# Substitutions in a minibinder against a bacterial phosphoribosyltransferase domain

## The starting interface

The starting design, a 73-residue minibinder, was modelled with two helices lying against its target, a bacterial phosphoribosyltransferase domain-containing protein. No affinity was measured: every structure and binding outcome described here is a computed prediction.

Target: MGLLDLLFPKKCLECGQTGKYICGNCLKKVPPGGWINKETYSCFKYGGVIRKAIIALKYKYSAEIAGELAEICVKNLISNHFISGYRALVPIPLHWYRQNFRGFNQAEIIGEKIAKKMGWRFIPELLIKTKSTKSQVELKGPDRRKNLSGVFSLNPGILVSKYPSIILFDDVYTTGSTLSEAAKVLRRAGVKNVWGLTIAR

Starting binder: EDDSGLSEEEKKARRLARYERLTREQSAEYGAPEELKAVLLEDAPDMAEDFPNDTAAFKRMFKRGYENFVRAQ

The binder's second helix presented Glu42, Asp43 and Asp46 to the target's basic residues Lys58, Arg98 and Arg102. Binder residues Leu36, Leu40, Met61, Phe62 and Phe69 gathered around the target's Phe101, while the third helix also formed hydrogen bonds to the target backbone nearby. Each design below was made from the running best and compared with it.

## Around the target's aromatic side chains

The first design changed leucine 40 to phenylalanine and phenylalanine 51 to valine. The original residues rested on the target's Phe101 and Tyr59, respectively. Together, the substitutions were predicted to weaken binding greatly, and no reliable complex emerged. Enlarging one hydrophobic side chain while shrinking another may have spoiled the fit, though either could have been responsible.

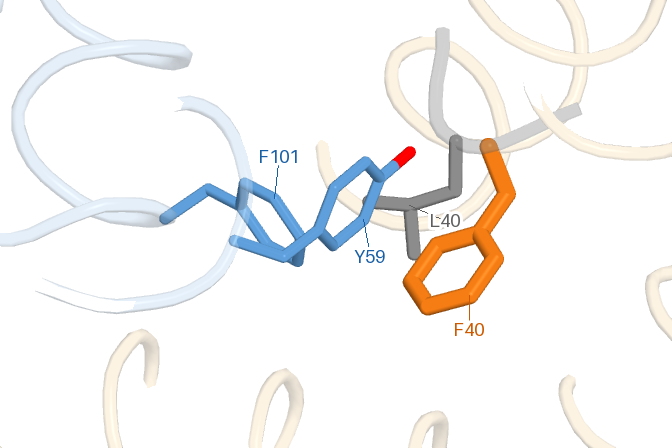
Leucine 40 to phenylalanine near target Tyr59 and Phe101, with the old side chain gray, the new one orange and target residues blue. In every panel, a dashed line is a polar contact in that particular model; the discussion ignores those that don't recur across predictions.

The next design combined leucine 40 to lysine with asparagine 68 to aspartate. Both had touched the target's Phe101, Asn68 through a backbone hydrogen bond. The pair was predicted to be very damaging, leaving the binder's placement uncertain. Lysine brings charge to a hydrophobic patch, and aspartate lacks asparagine's hydrogen-bond donor, so both were plausible causes.

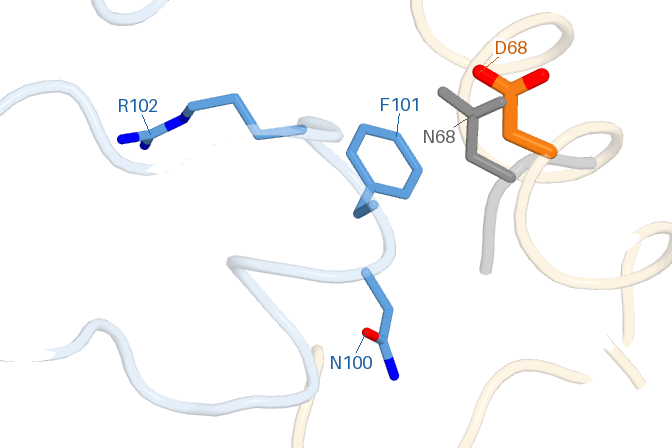
Asparagine 68 to aspartate, overlaid on the earlier pose beside target Asn100, Phe101 and Arg102.

Aspartate 43 to tryptophan replaced a residue that formed salt bridges with the target's Arg98 and Arg102. A large loss of binding was predicted, with no dependable docking arrangement. A bulky, neutral ring was probably a poor substitute for a small carboxylate beside these arginines.

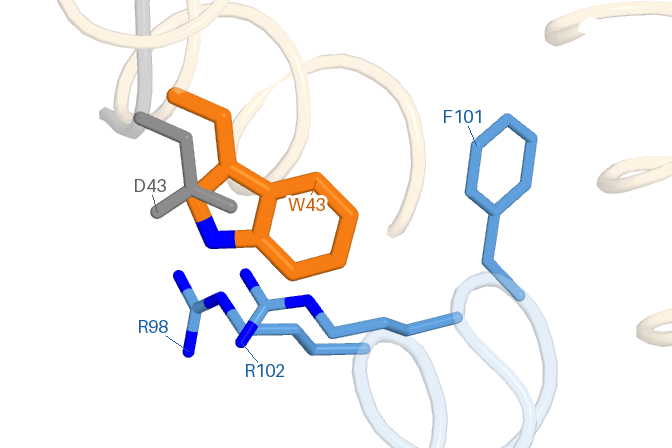
Aspartate 43 to tryptophan, overlaid on the earlier pose with target Arg98, Phe101 and Arg102.

Proline 33 to leucine was paired with leucine 40 to methionine. The loop proline lay against the target's Tyr97, and Leu40 against its Phe101. This design was predicted to weaken binding severely and had no convincing bound position. Removing proline may have loosened the approach to the second helix, but methionine's contribution could not be separated.

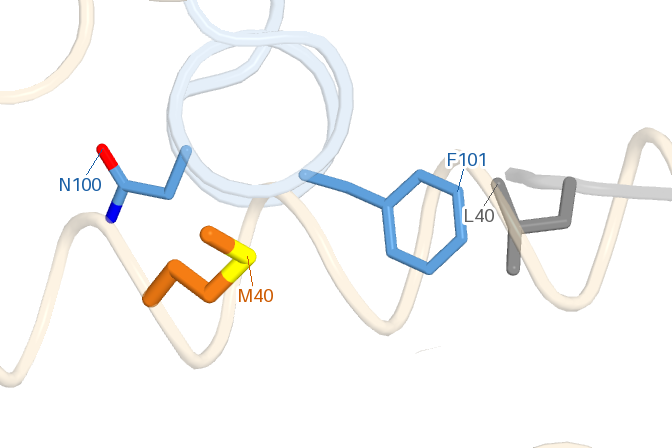
Leucine 40 to methionine, superimposed on the earlier pose near target Asn100 and Phe101.

Another design changed glutamate 35 to leucine and alanine 72 to serine. Glu35 had hydrogen-bonded to the target's His95 and touched Tyr97, while Ala72 sat against its Asn100. The substitutions were predicted to be highly damaging, and the complex could not be modelled reliably. Leucine cannot make that side-chain hydrogen bond and serine favors helices less than alanine, so either might have mattered.

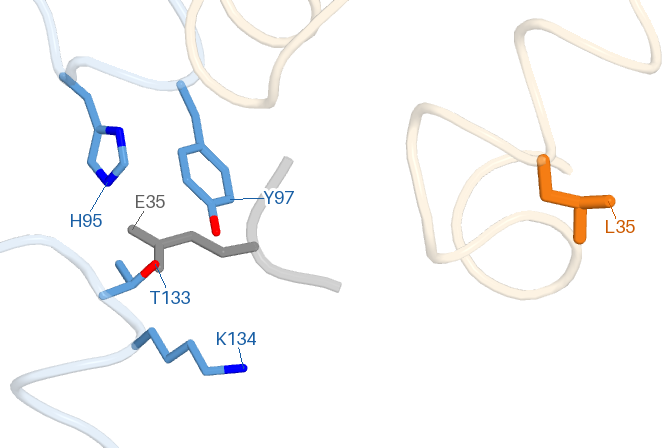
Glutamate 35 to leucine, overlaid on the earlier pose with target His95, Tyr97, Thr133 and Lys134.

## Along the second helix and its neighbors

Aspartate 50 to threonine altered a residue lying against the target's Ile55. It was predicted to strengthen binding, and this design became the running best. Thr50 itself only grazed Ile55, and the binder's Phe51 left the target's Tyr59. However, binder Asp43 gained a hydrogen bond to Tyr59, and binder Glu49 a salt bridge to target Arg51. The benefit therefore seemed to come through neighboring residues.

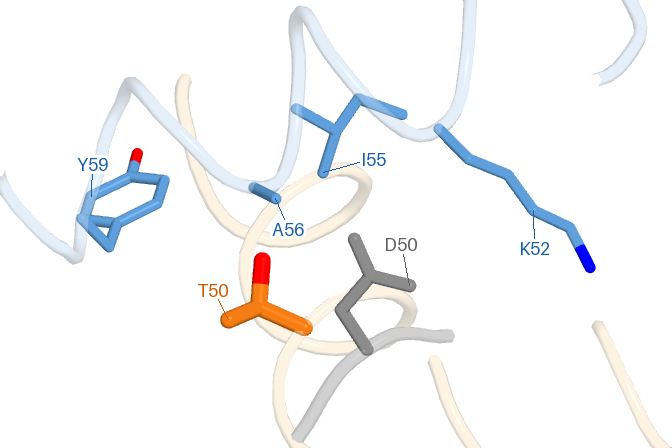
Aspartate 50 to threonine beside target Lys52, Ile55, Ala56 and Tyr59.

Valine 39 to phenylalanine enlarged a residue that touched the target's His95 and Arg98, with a backbone hydrogen bond to the latter. The prediction was weaker binding. The ring reached target Tyr97, but that hydrogen bond disappeared, as did the newly gained interactions of binder Asp43 and Glu49. Binder Asp46 and Phe51 picked up contacts, apparently too little to compensate in this setting.

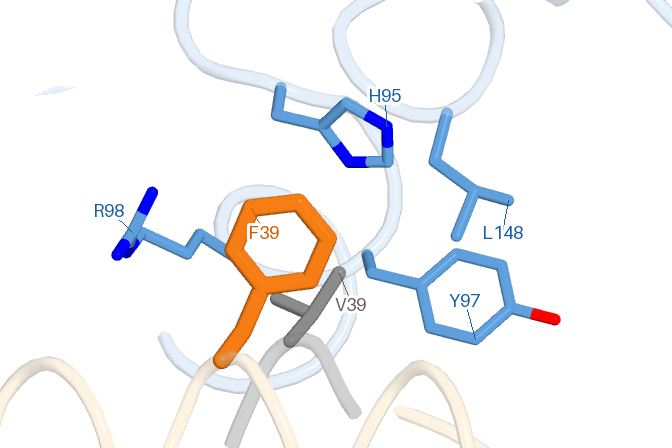
Valine 39 to phenylalanine among target His95, Tyr97, Arg98 and Leu148.

Leucine 41 to threonine came with phenylalanine 69 to leucine. Leu41 had no lasting target contact, whereas Phe69 lay against the target's Tyr97 and Asn100, sharing a backbone hydrogen bond with Asn100. Predicted binding weakened sharply. Leu69 touched target Trp96 and Tyr97 but lost Asn100, and the binder's Val39 lost its hydrogen bond. The smaller side chain may have anchored the third helix poorly, although Thr41, still away from the target, could have destabilized the second.

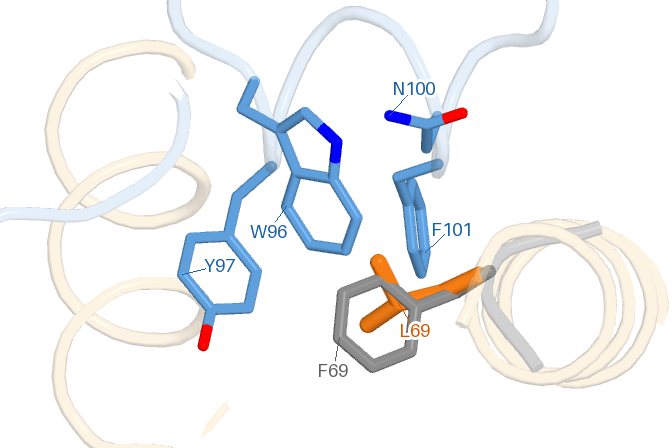
Phenylalanine 69 to leucine with target Trp96, Tyr97, Asn100 and Phe101.

Aspartate 43 to glutamate lengthened the side chain linking the target's Tyr59, Arg98 and Arg102 by one methylene group. This was predicted to be very damaging. Glu43 kept the same hydrogen bond, packing and salt bridges, so the contacts did not explain the result. Preserving the charge was evidently insufficient.

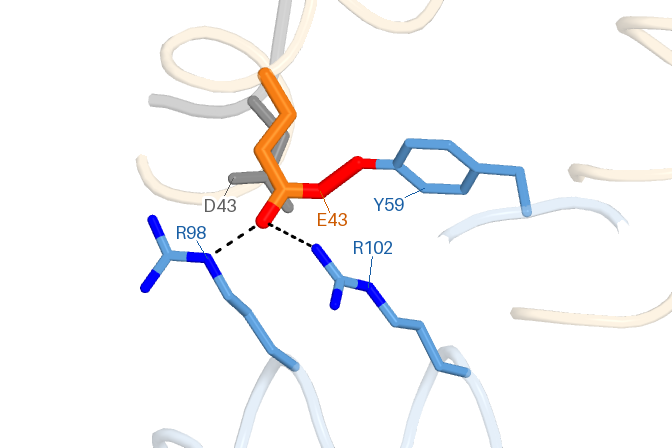
Aspartate 43 to glutamate with target Tyr59, Arg98 and Arg102.

Valine 39 to leucine and leucine 40 to arginine changed adjacent residues, the first touching the target's His95 and Arg98, the second its Phe101. The combination was predicted to weaken binding greatly, and no trustworthy pose was found. An added positive charge near the target's arginines may have been unfavorable, though Leu39 was not tested alone.

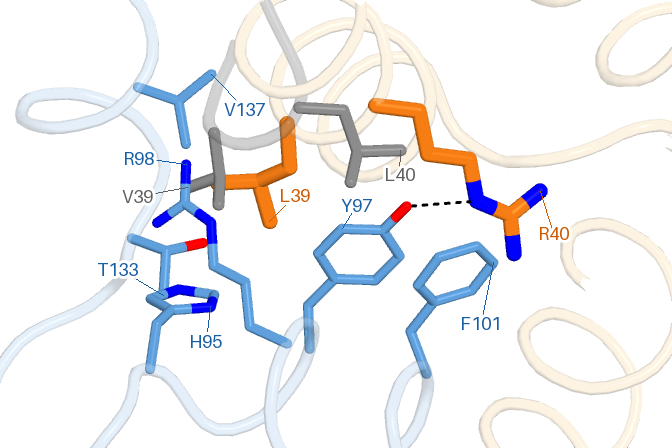
Valine 39 to leucine and leucine 40 to arginine near target His95, Tyr97, Arg98 and Phe101.

Glutamate 49 to leucine replaced a residue that formed a salt bridge with the target's Arg51 and leaned on Ile55. The substitution was predicted to be damaging. Leucine retained the Ile55 contact but lost the salt bridge, suggesting that hydrophobic packing could not replace the charge pairing.

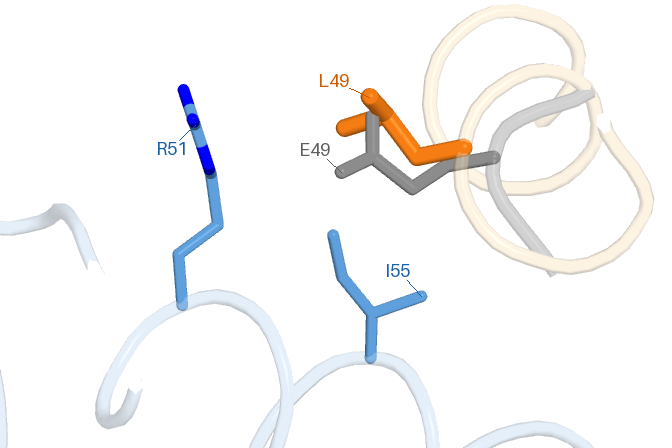
Glutamate 49 to leucine beside target Arg51 and Ile55.

## The third helix and the interface edges

Alanine 38 to phenylalanine accompanied phenylalanine 69 to asparagine. Ala38 had no regular partner on the target, while Phe69 met its Tyr97 and Asn100. Much weaker binding was predicted, without a well-defined complex. As with leucine at 69, loss of the ring may have contributed, but added bulk at 38 could also have interfered.

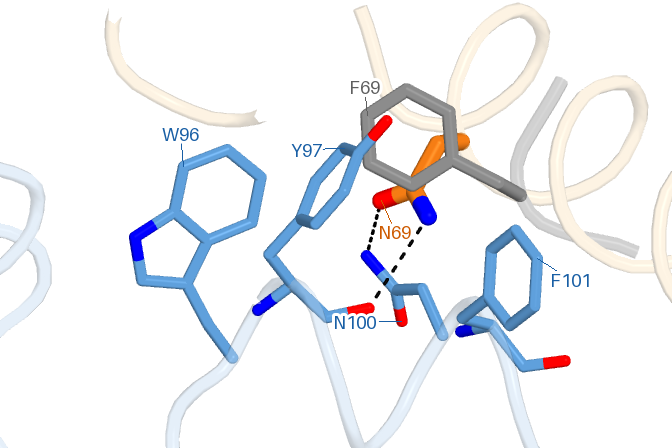
Phenylalanine 69 to asparagine near target Trp96, Tyr97, Asn100 and Phe101.

Methionine 47 to phenylalanine was combined with phenylalanine 69 to tyrosine. Met47 rested on the target's Tyr59, and Phe69 on its Tyr97 and Asn100. The pair was predicted to be advantageous and became the running best, retaining Thr50. Phe47 stayed on Tyr59, while Tyr69 kept the earlier contacts, including the backbone hydrogen bond, and added target Trp96. The binder's Phe51 also reached target Lys60. Fuller aromatic packing was a likely explanation, although neither substitution could be credited alone.

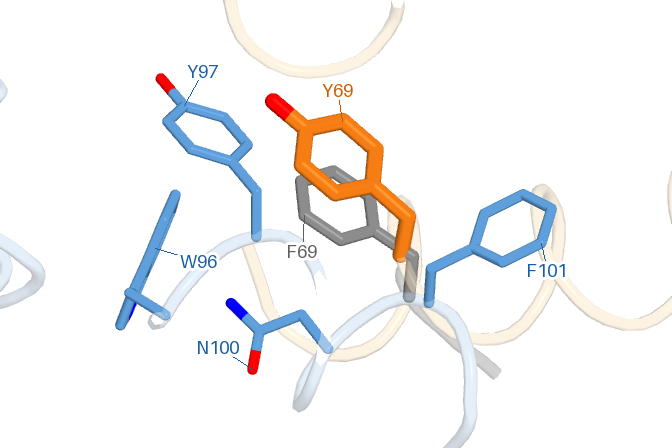
Phenylalanine 69 to tyrosine with target Trp96, Tyr97, Asn100 and Phe101.

The following design changed glutamate 35 to isoleucine and glutamate 49 to glutamine. Glu35 touched the target's Tyr97, and Glu49 engaged its Arg51 and Ile55. These substitutions were predicted to weaken binding. The packing survived, but the salt bridge to Arg51 became a hydrogen bond. That fitted the leucine result at 49, although removing the charge at 35 may also have counted.

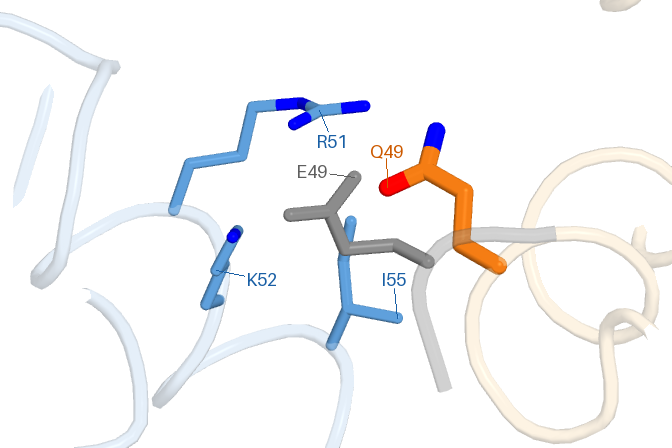
Glutamate 49 to glutamine beside target Arg51, Lys52 and Ile55.

Phenylalanine 51 to leucine shortened the loop residue now lying against the target's Lys60. It was predicted to be severely damaging, and the binder's position became uncertain. Since an earlier design had improved while losing a Phe51 contact, the ring may also have supported the binder's own structure.

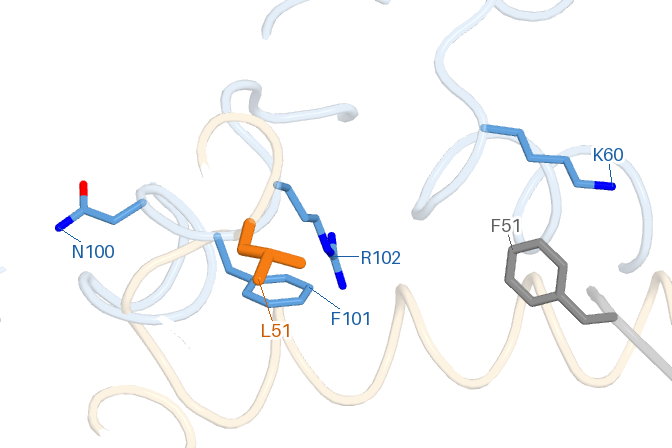
Phenylalanine 51 to leucine, overlaid on the earlier pose with target Lys60, Asn100, Phe101 and Arg102.

Aspartate 43 to tryptophan was tried again, now with Asp43 engaging the target's Tyr59 as well as Arg98 and Arg102. The prediction was a large loss of binding, with no credible complex. Taken with the glutamate result, this suggested that the site needed a short side chain, probably an acidic one.

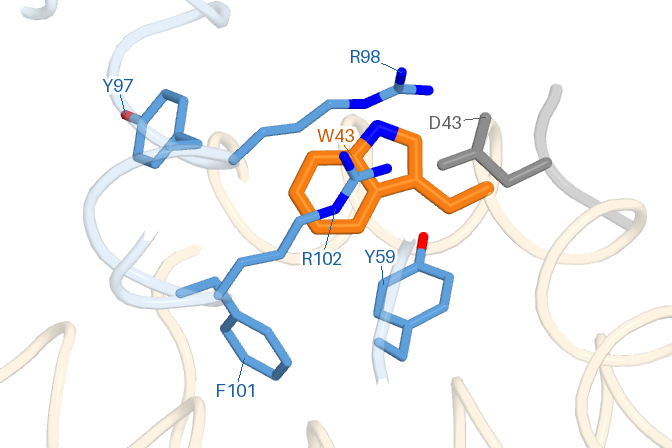
Aspartate 43 to tryptophan near target Tyr59, Tyr97, Arg98, Phe101 and Arg102.

## The surface around target His95 and Tyr97

Valine 39 to phenylalanine was next combined with threonine 50 to aspartate. Val39 touched the target's Tyr97 and Arg98, and Thr50 its Lys60. This design was predicted to strengthen binding and became the running best.

The binder shifted, placing Phe39 among the target's His95, Trp96, Tyr97, Gln136 and Leu148. Asp50 formed a salt bridge with target Lys58 and a hydrogen bond with Tyr59. Binder Glu35 moved from target Tyr97 to Ser135 and Gln136, while binder Leu36 and Glu42 left target Phe101 and Arg98, respectively. Phe39 had been unfavorable earlier, and Thr50 had outperformed Asp50, so their value apparently depended on the pose and accompanying residues, now including Phe47 and Tyr69.

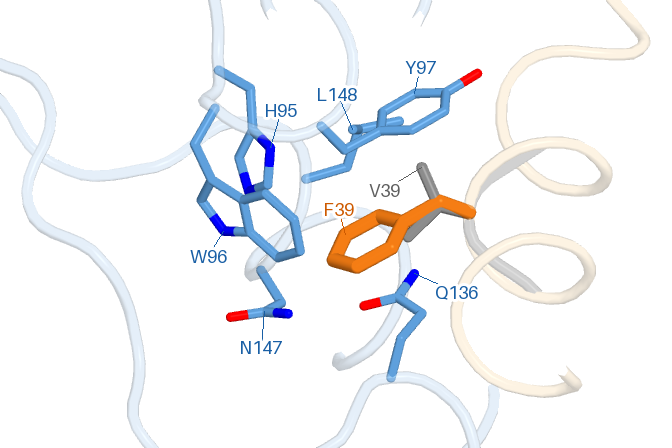
Valine 39 to phenylalanine, with the old binder overlaid on the new pose beside target His95, Trp96, Tyr97, Gln136 and Leu148.

Phenylalanine 39 to threonine was paired with glutamate 49 to phenylalanine. Phe39 occupied the site just described, and Glu49 had a backbone hydrogen bond with the target's Arg51. Predicted binding fell steeply. Thr39 touched only target Tyr97 and Arg98, and Phe49 merely brushed Arg51. The binder shifted again, with Glu35, Leu36 and Glu42 regaining their former partners. The large ring at 39 had probably supported the newer pose, though the substitution at 49 may have shared responsibility.

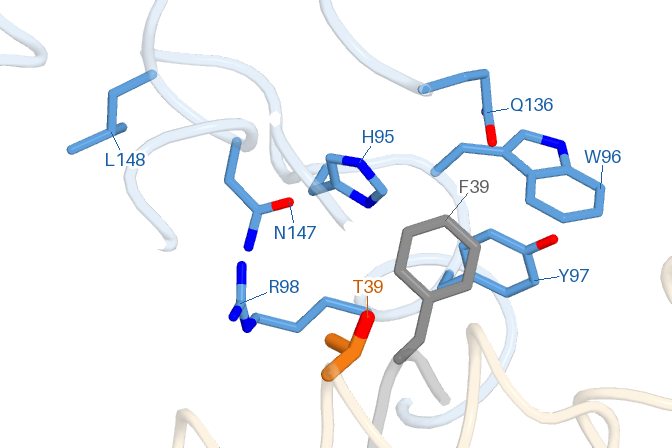
Phenylalanine 39 to threonine among target His95, Trp96, Tyr97, Arg98, Gln136 and Leu148.

## What the target favored

The best design overall carried valine 39 to phenylalanine, methionine 47 to phenylalanine and phenylalanine 69 to tyrosine, with aspartate restored at 50. It was predicted to bind far more strongly than the starting design, and its interface was modelled with confidence.

Final binder: EDDSGLSEEEKKARRLARYERLTREQSAEYGAPEELKAFLLEDAPDFAEDFPNDTAAFKRMFKRGYENYVRAQ

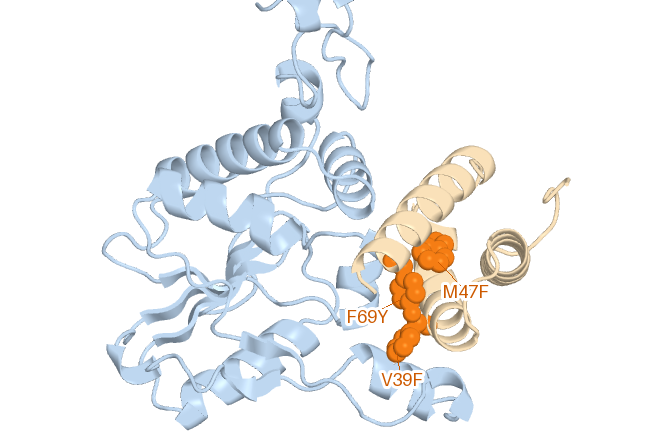
The final complex, with the target pale blue, the binder pale orange and side chains differing from the start as orange spheres.

The predictions favored aromatic side chains on the binder: Phe39 between the target's Trp96, Tyr97 and Leu148, Phe47 and Phe51 against its Tyr59, and Tyr69 against its Phe101. The binder's Leu40, Met61 and Phe62 completed the hydrophobic cover of Phe101, while Asn68 and Tyr69 hydrogen-bonded to the adjacent target backbone.

Around these, the predictions favored acidic residues facing the target's basic surface. In the final model, binder Asp43 and Asp46 paired with target Arg98, Asp50 with Lys58, and Glu42 with Arg145. Binder Glu35 hydrogen-bonded to the target's Ser135 to Val137 segment. The preferences for Phe39 and Asp50 applied together, in the shifted pose.

The predictions argued against enlarging binder Asp43, even to glutamate, shrinking Phe51, or removing the charge of Glu49. Replacing Leu40 or Glu35, or losing the ring at 69, also fared poorly, but only paired substitutions tested those positions, making that advice less certain.